# Reading the FliW interface, mutation by mutation

FliW is a flagellar biosynthesis protein, here from an unclassified Helicobacter. The sequence used may cover just one domain.

Target sequence: MIFEIVSPILGFEDIKVLELKKIDDFFVNITTNNGLSWTLVNPFVLRKYSFDIPLYAQILLDMQKDSSIEVYCMVVLQNPLEDSKVNFLAPLIFNMYNKKAIQVVFSSLDYPEFAKFQPLKEFVK

The site combines strands, loops and short helical stretches, with hydrophobic and polar side chains among them. Facing it is a 67-residue helical minibinder, which makes contact mainly through its third helix.

Starting binder: MSKMEKILKELSEDIQRLLEEEGKSEEEVFDIAMEKMKKKAKDLSYSEIKNIVKTHLLAVIFRRKRQ

All structures and binding outcomes here are computational estimates, and none has been measured. Each round mutates the best binder so far, called the parent sequence, and is compared with it. Mutations always refer to the binder.

## Round 1: Ala59Pro and Arg66Asn

Problem: Do Ala59Pro and Arg66Asn loosen the binder's predicted hold?

Solution: Yes, drastically, and no reliable bound structure emerges. In the parent sequence, Ala59 rests on the target's Phe27, while Arg66 lies against its Phe26 and Val124 and hydrogen-bonds to its Phe123 backbone. Proline may disrupt helix 3, and asparagine lacks arginine's reach, so either could be responsible.

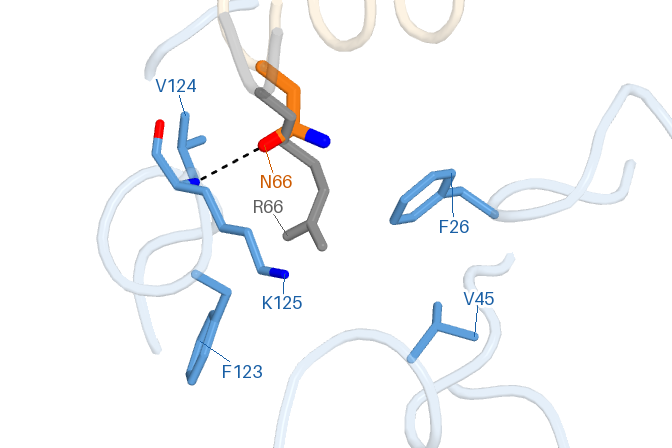
Arg66Asn near the target's Phe26, Phe123 and Val124, with the old side chain in gray, the new one in orange and target residues in blue. Each close-up shows one of several predicted models, with close polar atoms joined by dashes; the discussion ignores those that don't recur across predictions.

## Round 2: Glu26Arg and Lys65Leu

Problem: Do Glu26Arg and Lys65Leu leave predicted binding unchanged?

Solution: Yes, roughly, so the parent sequence stays. Glu26, in helix 2, touches the target's Pro80 and Leu81 and hydrogen-bonds to the Leu81 backbone. Arginine swaps these contacts for a salt bridge with the target's Glu82. Leu65 loses lysine's bridge to that same glutamate but lies against it and Val124, so the changes may offset each other.

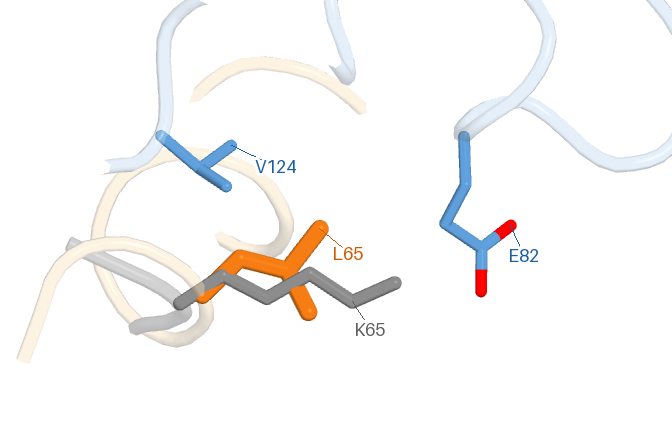
Lys65Leu beside the target's Glu82 and Val124.

## Round 3: Glu26Leu and Leu58Pro

Problem: Do Glu26Leu and Leu58Pro strengthen or weaken the modelled complex?

Solution: They weaken it severely, leaving the binder's placement uncertain. Leu58 normally nestles among the target's Phe27, Leu81 and Leu120. Proline would shrink that hydrophobic contact and strain the helix, though Glu26Leu also removes a hydrogen-bonding side chain and may contribute.

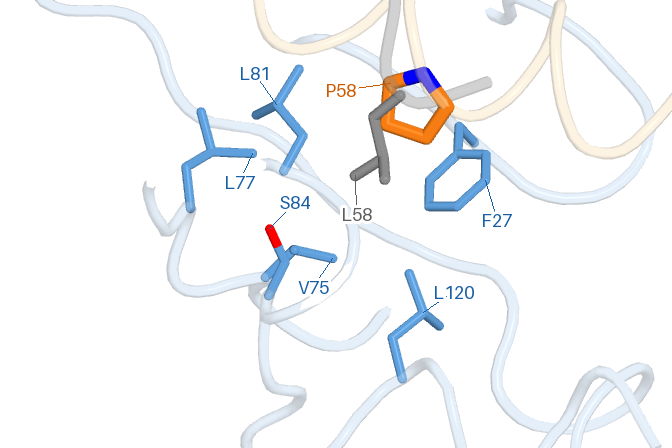
Leu58Pro, overlaid on the parent sequence's pose, near the target's Phe27, Leu81 and Leu120.

## Round 4: Thr55Gln

Problem: After Thr55Gln, does predicted binding go down?

Solution: Yes, it falls. Thr55 sits against the target's Ile23 and Thr39 and hydrogen-bonds to the latter. Glutamine bonds to the target's Asn29, Ser37 and Thr39 but gives up the packing. The binder's Asn51 also loses the target's Ser37, and Glu48 loses Gly35. The longer side chain seems to unsettle its neighbors along helix 3.

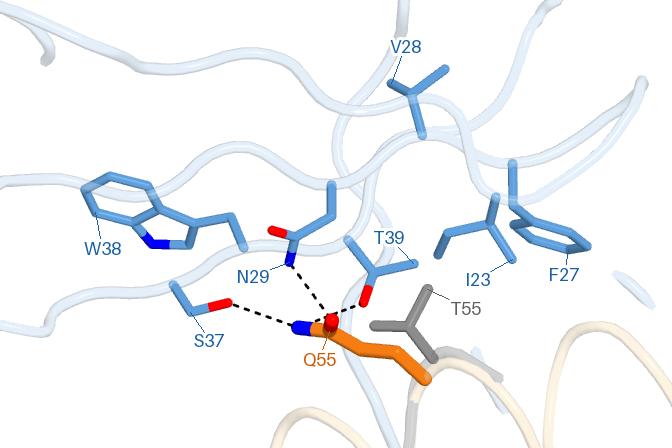
Thr55Gln with the target's Ile23, Asn29, Ser37 and Thr39.

## Round 5: Leu58Gln

Problem: Does Leu58Gln reduce the predicted grip on FliW?

Solution: Yes, sharply, with no trustworthy docked structure. This time position 58 changes alone. Glutamine suits a helix and is near leucine in size, so the likely trouble is placing a polar amide among the target's oily Phe27, Leu81 and Leu120.

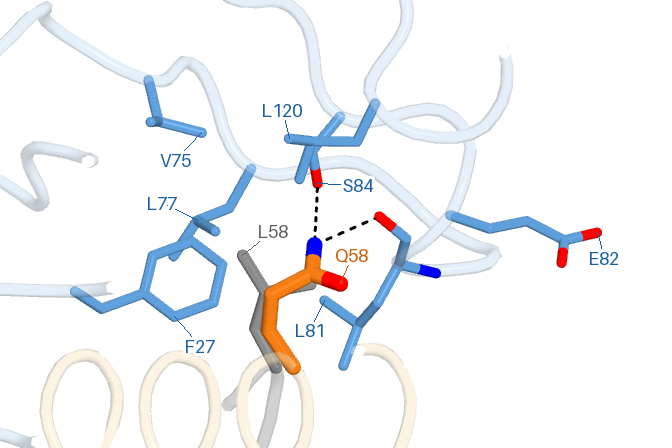
Leu58Gln among the target's Phe27, Leu81 and Leu120.

## Round 6: Glu26Ile and Phe62Leu

Problem: Is computed binding the same with Glu26Ile and Phe62Leu?

Solution: No, it goes down. Phe62 spans the target's Phe26, Phe27, Leu46, Leu120, Phe123 and Val124, whereas leucine reaches only Phe27, Leu120 and Val124. Ile26 makes no lasting contact, and the binder's Lys65 loses its salt bridge. Helix 1 gains contact with the target's Lys21, apparently too little to compensate. An underfilled pocket is plausible, but neither mutation is isolated.

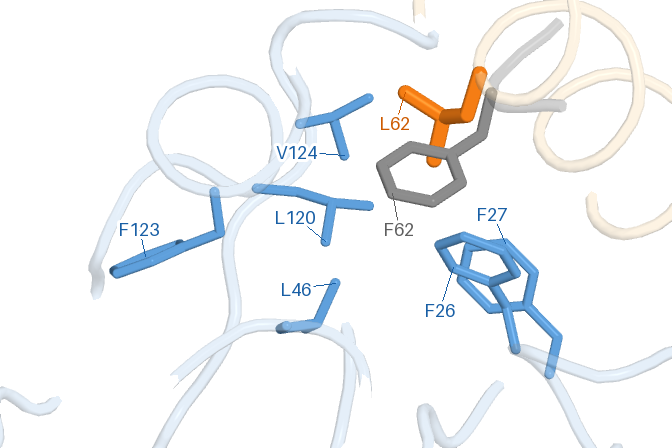
Phe62Leu with the target's Phe26, Phe27, Leu46, Leu120, Phe123 and Val124.

## Round 7: Glu10Asp

Problem: Does Glu10Asp make the predicted complex stronger or weaker?

Solution: Neither, to any clear degree. Position 10, in helix 1, has no persistent contact with FliW before or after. Shortening it while keeping its charge presumably goes unnoticed at the interface.

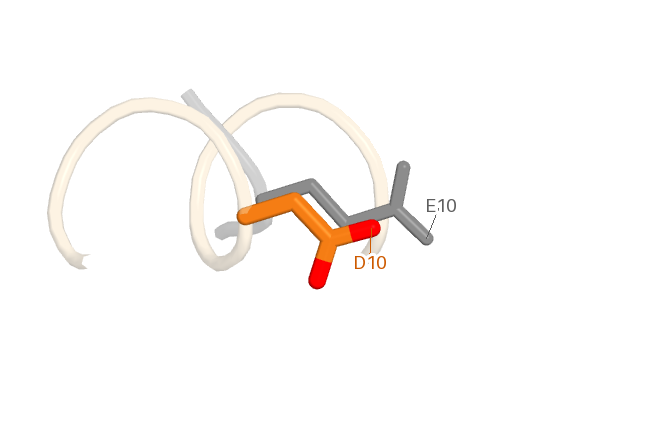
Glu10Asp, with no target residue near enough to draw.

## Round 8: Leu57Ala and Leu58Tyr

Problem: Does predicted binding drop with Leu57Ala and Leu58Tyr?

Solution: Yes, steeply, and the binder finds no dependable placement. Both leucines normally touch the target's Leu81. Alanine would trim one contact, while tyrosine brings a bulky ring and a hydroxyl into leucine's hydrophobic niche. Crowding is possible, though the two effects cannot be separated.

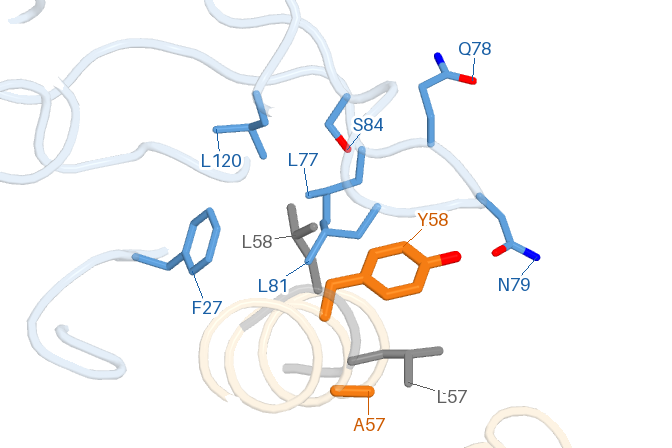
Leu58Tyr and Leu57Ala near the target's Phe27, Leu77, Leu81 and Leu120.

## Round 9: Ala59Leu

Problem: Does Ala59Leu weaken the expected hold?

Solution: Yes, greatly, and no convincing complex is modelled. Alanine's methyl group lies directly against the target's Phe27. Leucine is hydrophobic and comfortable in helices, so the probable issue is space: a larger side chain may keep helix 3 from seating.

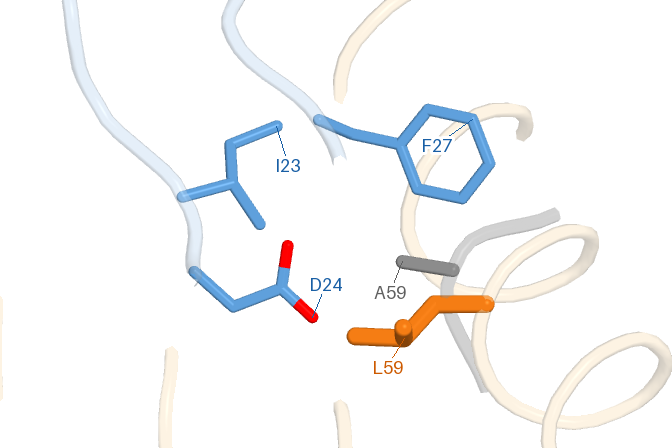
Ala59Leu facing the target's Ile23, Asp24 and Phe27.

## Round 10: Glu26Asp and Ser47Leu

Problem: Do Glu26Asp and Ser47Leu leave predicted affinity where it was?

Solution: Yes, about level, and neither is kept. Asp26 loses glutamate's contacts with the target's Pro80 and Leu81 and sits near the like-charged Glu82. Ser47 only grazes the target's Gly35, and leucine finds no steady partner. These changes look unfavorable, so both positions are probably peripheral.

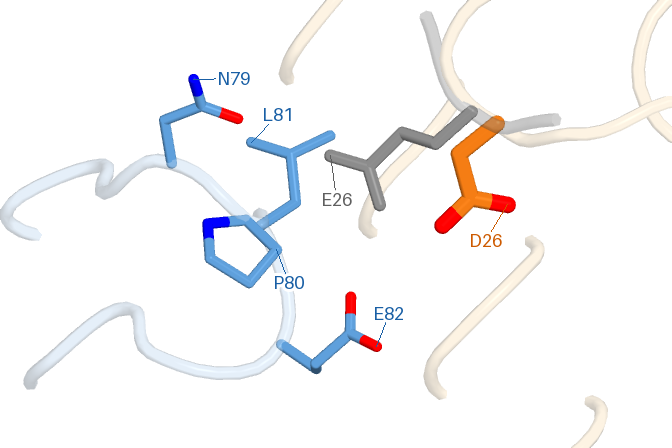
Glu26Asp beside the target's Pro80, Leu81 and Glu82.

## Round 11: Ile61Leu

Problem: Does Ile61Leu tighten or loosen the modelled complex?

Solution: It does neither, and the parent sequence stands. Both isomers lie against the target's Leu81, suggesting that this spot on helix 3 accepts either branching pattern.

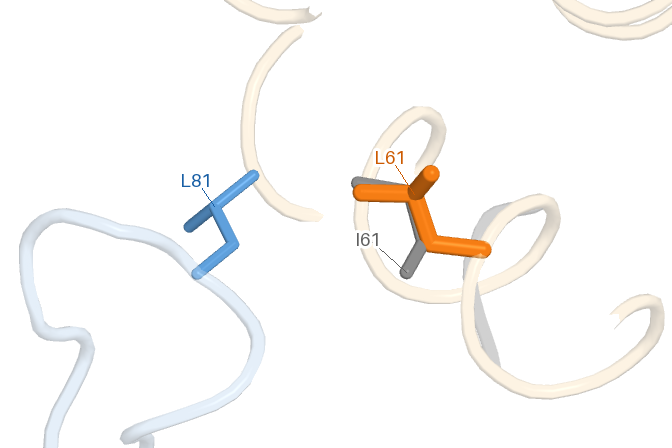
Ile61Leu next to the target's Leu81.

## Round 12: Glu48Gln

Problem: After Glu48Gln, does predicted binding fall?

Solution: No, it rises by a large margin, and this becomes the parent sequence. Glu48, early in helix 3, merely rests on the target's Gly35. Glutamine hydrogen-bonds to the backbone of the target's Thr32 and Leu36 and fits against Gly35, Leu36 and Ser37. The binder's Ser45 and Thr55 also gain hydrogen bonds, to the target's Gly35 backbone and Asn29 respectively.

The likely reason is that an amide can donate hydrogen bonds to backbone carbonyls, which a charged carboxylate cannot.

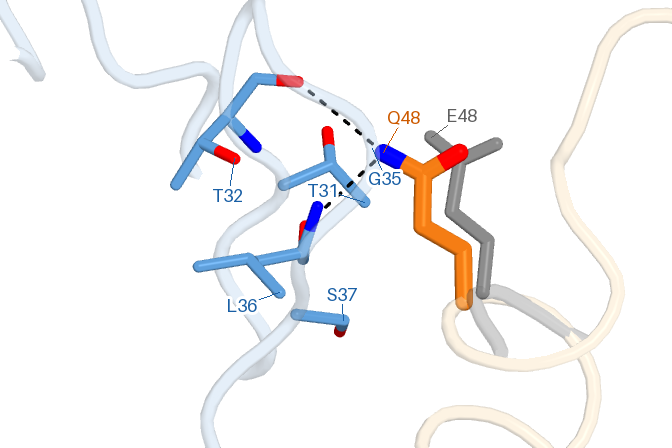
Glu48Gln with the target's Thr32, Gly35, Leu36 and Ser37.

## Round 13: Glu5Asp and Ser47Ala

Problem: Do Glu5Asp and Ser47Ala loosen the computed hold?

Solution: No, it becomes firmer, and both join Gln48 in the parent sequence. Glu5 has no regular partner, but Asp5 forms a salt bridge from helix 1 to the target's Lys21. Ala47, like serine, just brushes the target's Gly35. The bridge may help, as may alanine's preference for helices, but the credit cannot be divided.

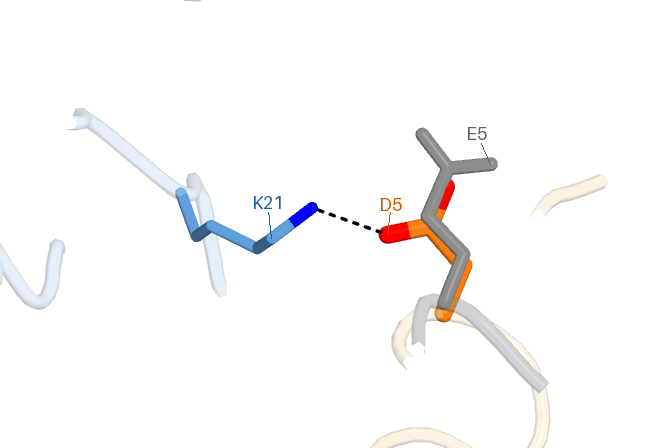
Glu5Asp beside the target's Lys21.

## Round 14: His56Arg and Phe62Leu

Problem: Is predicted binding unchanged by His56Arg and Phe62Leu?

Solution: No, it drops a long way. Arg56 keeps histidine's contact with the target's Ile23. Leu62 again fails to reach the target's Phe26, Leu46 and Phe123, and the binder's Lys65 slips off Val124. The repeated pattern points toward the missing aromatic ring, although arginine may add to the cost.

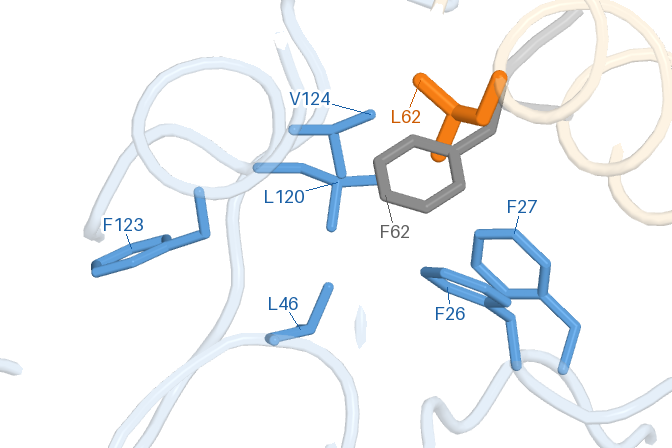
Phe62Leu among the target's Phe26, Phe27, Leu46, Leu120, Phe123 and Val124.

## Round 15: Glu27Asp

Problem: Does Glu27Asp strengthen or weaken predicted binding?

Solution: Neither, so it is not carried forward. This helix 2 position makes no sustained contact with FliW as either acid, which probably explains the indifference.

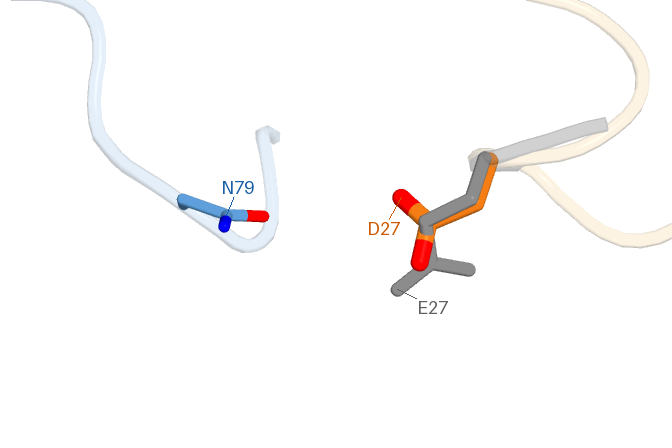
Glu27Asp near the target's Asn79.

## Round 16: Gln48Thr and Asn51His

Problem: With Gln48Thr and Asn51His, does modelled binding decline?

Solution: Yes, heavily. Thr48 bonds only to the target's Gly35 backbone, giving up glutamine's links to Thr32 and Leu36, and the binder's Ser45 loses its bond to Gly35. Asn51 hydrogen-bonds to the target's Asn29, Ser37, Thr39 and Trp38 backbone, while histidine bonds only to the Ser37 backbone. Threonine may be too short, histidine too bulky, or both.

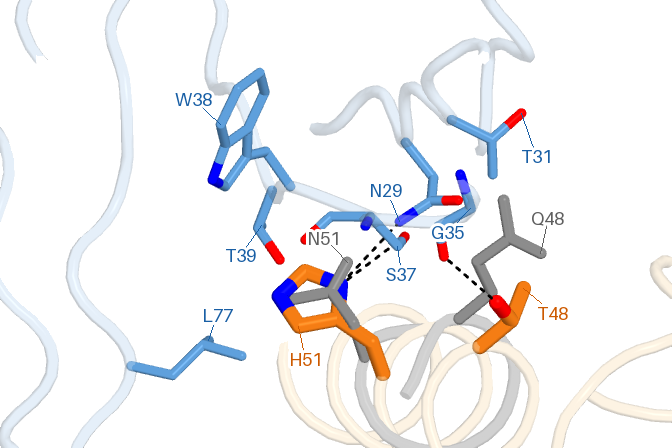
Asn51His and Gln48Thr with the target's Asn29, Gly35, Ser37, Trp38 and Thr39.

## Round 17: Asn51Gly

Problem: Does Asn51Gly reduce the predicted hold?

Solution: No, it is essentially unaffected, and the parent sequence keeps asparagine. Glycine forfeits the hydrogen bonds and only skims the target's Asn29, Ser37 and Thr39. The contacts do not explain this tolerance. It does suggest that the previous round's decline owes more to Thr48 or histidine's bulk than to losing asparagine's bonds.

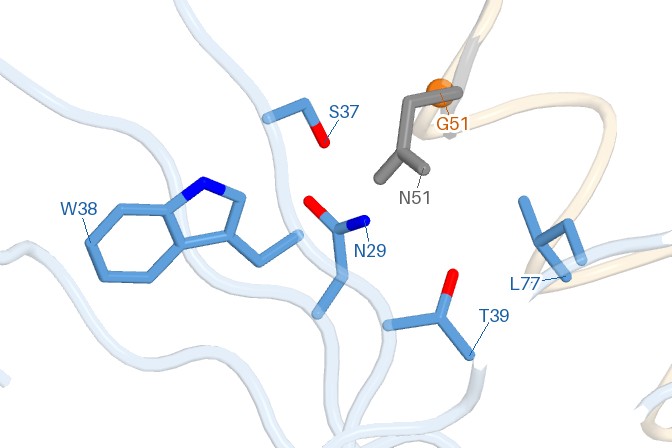
Asn51Gly facing the target's Asn29, Ser37, Trp38 and Thr39.

## Round 18: Asp5Trp and Leu58Val

Problem: Do Asp5Trp and Leu58Val leave expected binding intact?

Solution: No, it falls substantially. Trp5 loses the salt bridge to the target's Lys21 and finds no replacement. Val58 still touches the target's Phe27 and Leu81 but falls short of Leu120, and the binder's Lys54 and Thr55 lose packing too. Either mutation could matter, though the result fits a niche shaped for leucine.

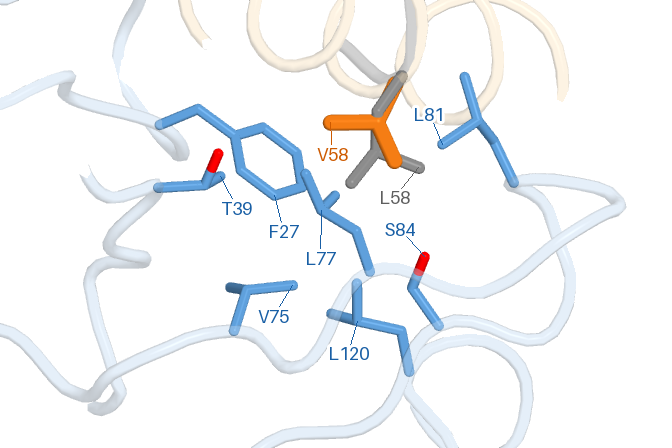
Leu58Val with the target's Phe27, Leu81 and Leu120.

## What FliW wants from a binder

The best design comes from round 13 and carries Glu5Asp, Ser47Ala and Glu48Gln. Its interface is confidently modelled, and it is predicted to bind far better than the starting binder.

Final binder: MSKMDKILKELSEDIQRLLEEEGKSEEEVFDIAMEKMKKKAKDLSYAQIKNIVKTHLLAVIFRRKRQ

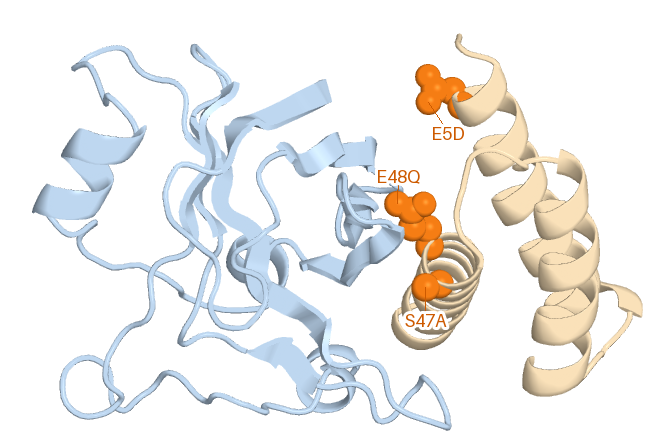
The final complex, with the target in pale blue, the binder in pale orange and the mutated side chains as orange spheres.

The predictions favor a closely fitted hydrophobic face on helix 3: leucine at 58 among the target's Phe27, Leu81 and Leu120, a small alanine at 59 against Phe27, and probably phenylalanine at 62 to reach Phe26, Leu46 and Phe123.

At the polar end, they favor glutamine at 48, bonding to the target's backbone at Thr32 and Leu36, and compact threonine at 55. Asp5, which pairs with the target's Lys21, and Ala47 are favored together. Binder positions 10, 27 and 61 accept conservative swaps, 51 accepts glycine, and 26 appears fairly permissive.

The predictions argue against proline within helix 3, a polar or differently sized residue at 58, bulk at 59, a smaller side chain at 62, and a return to negative charge at 48.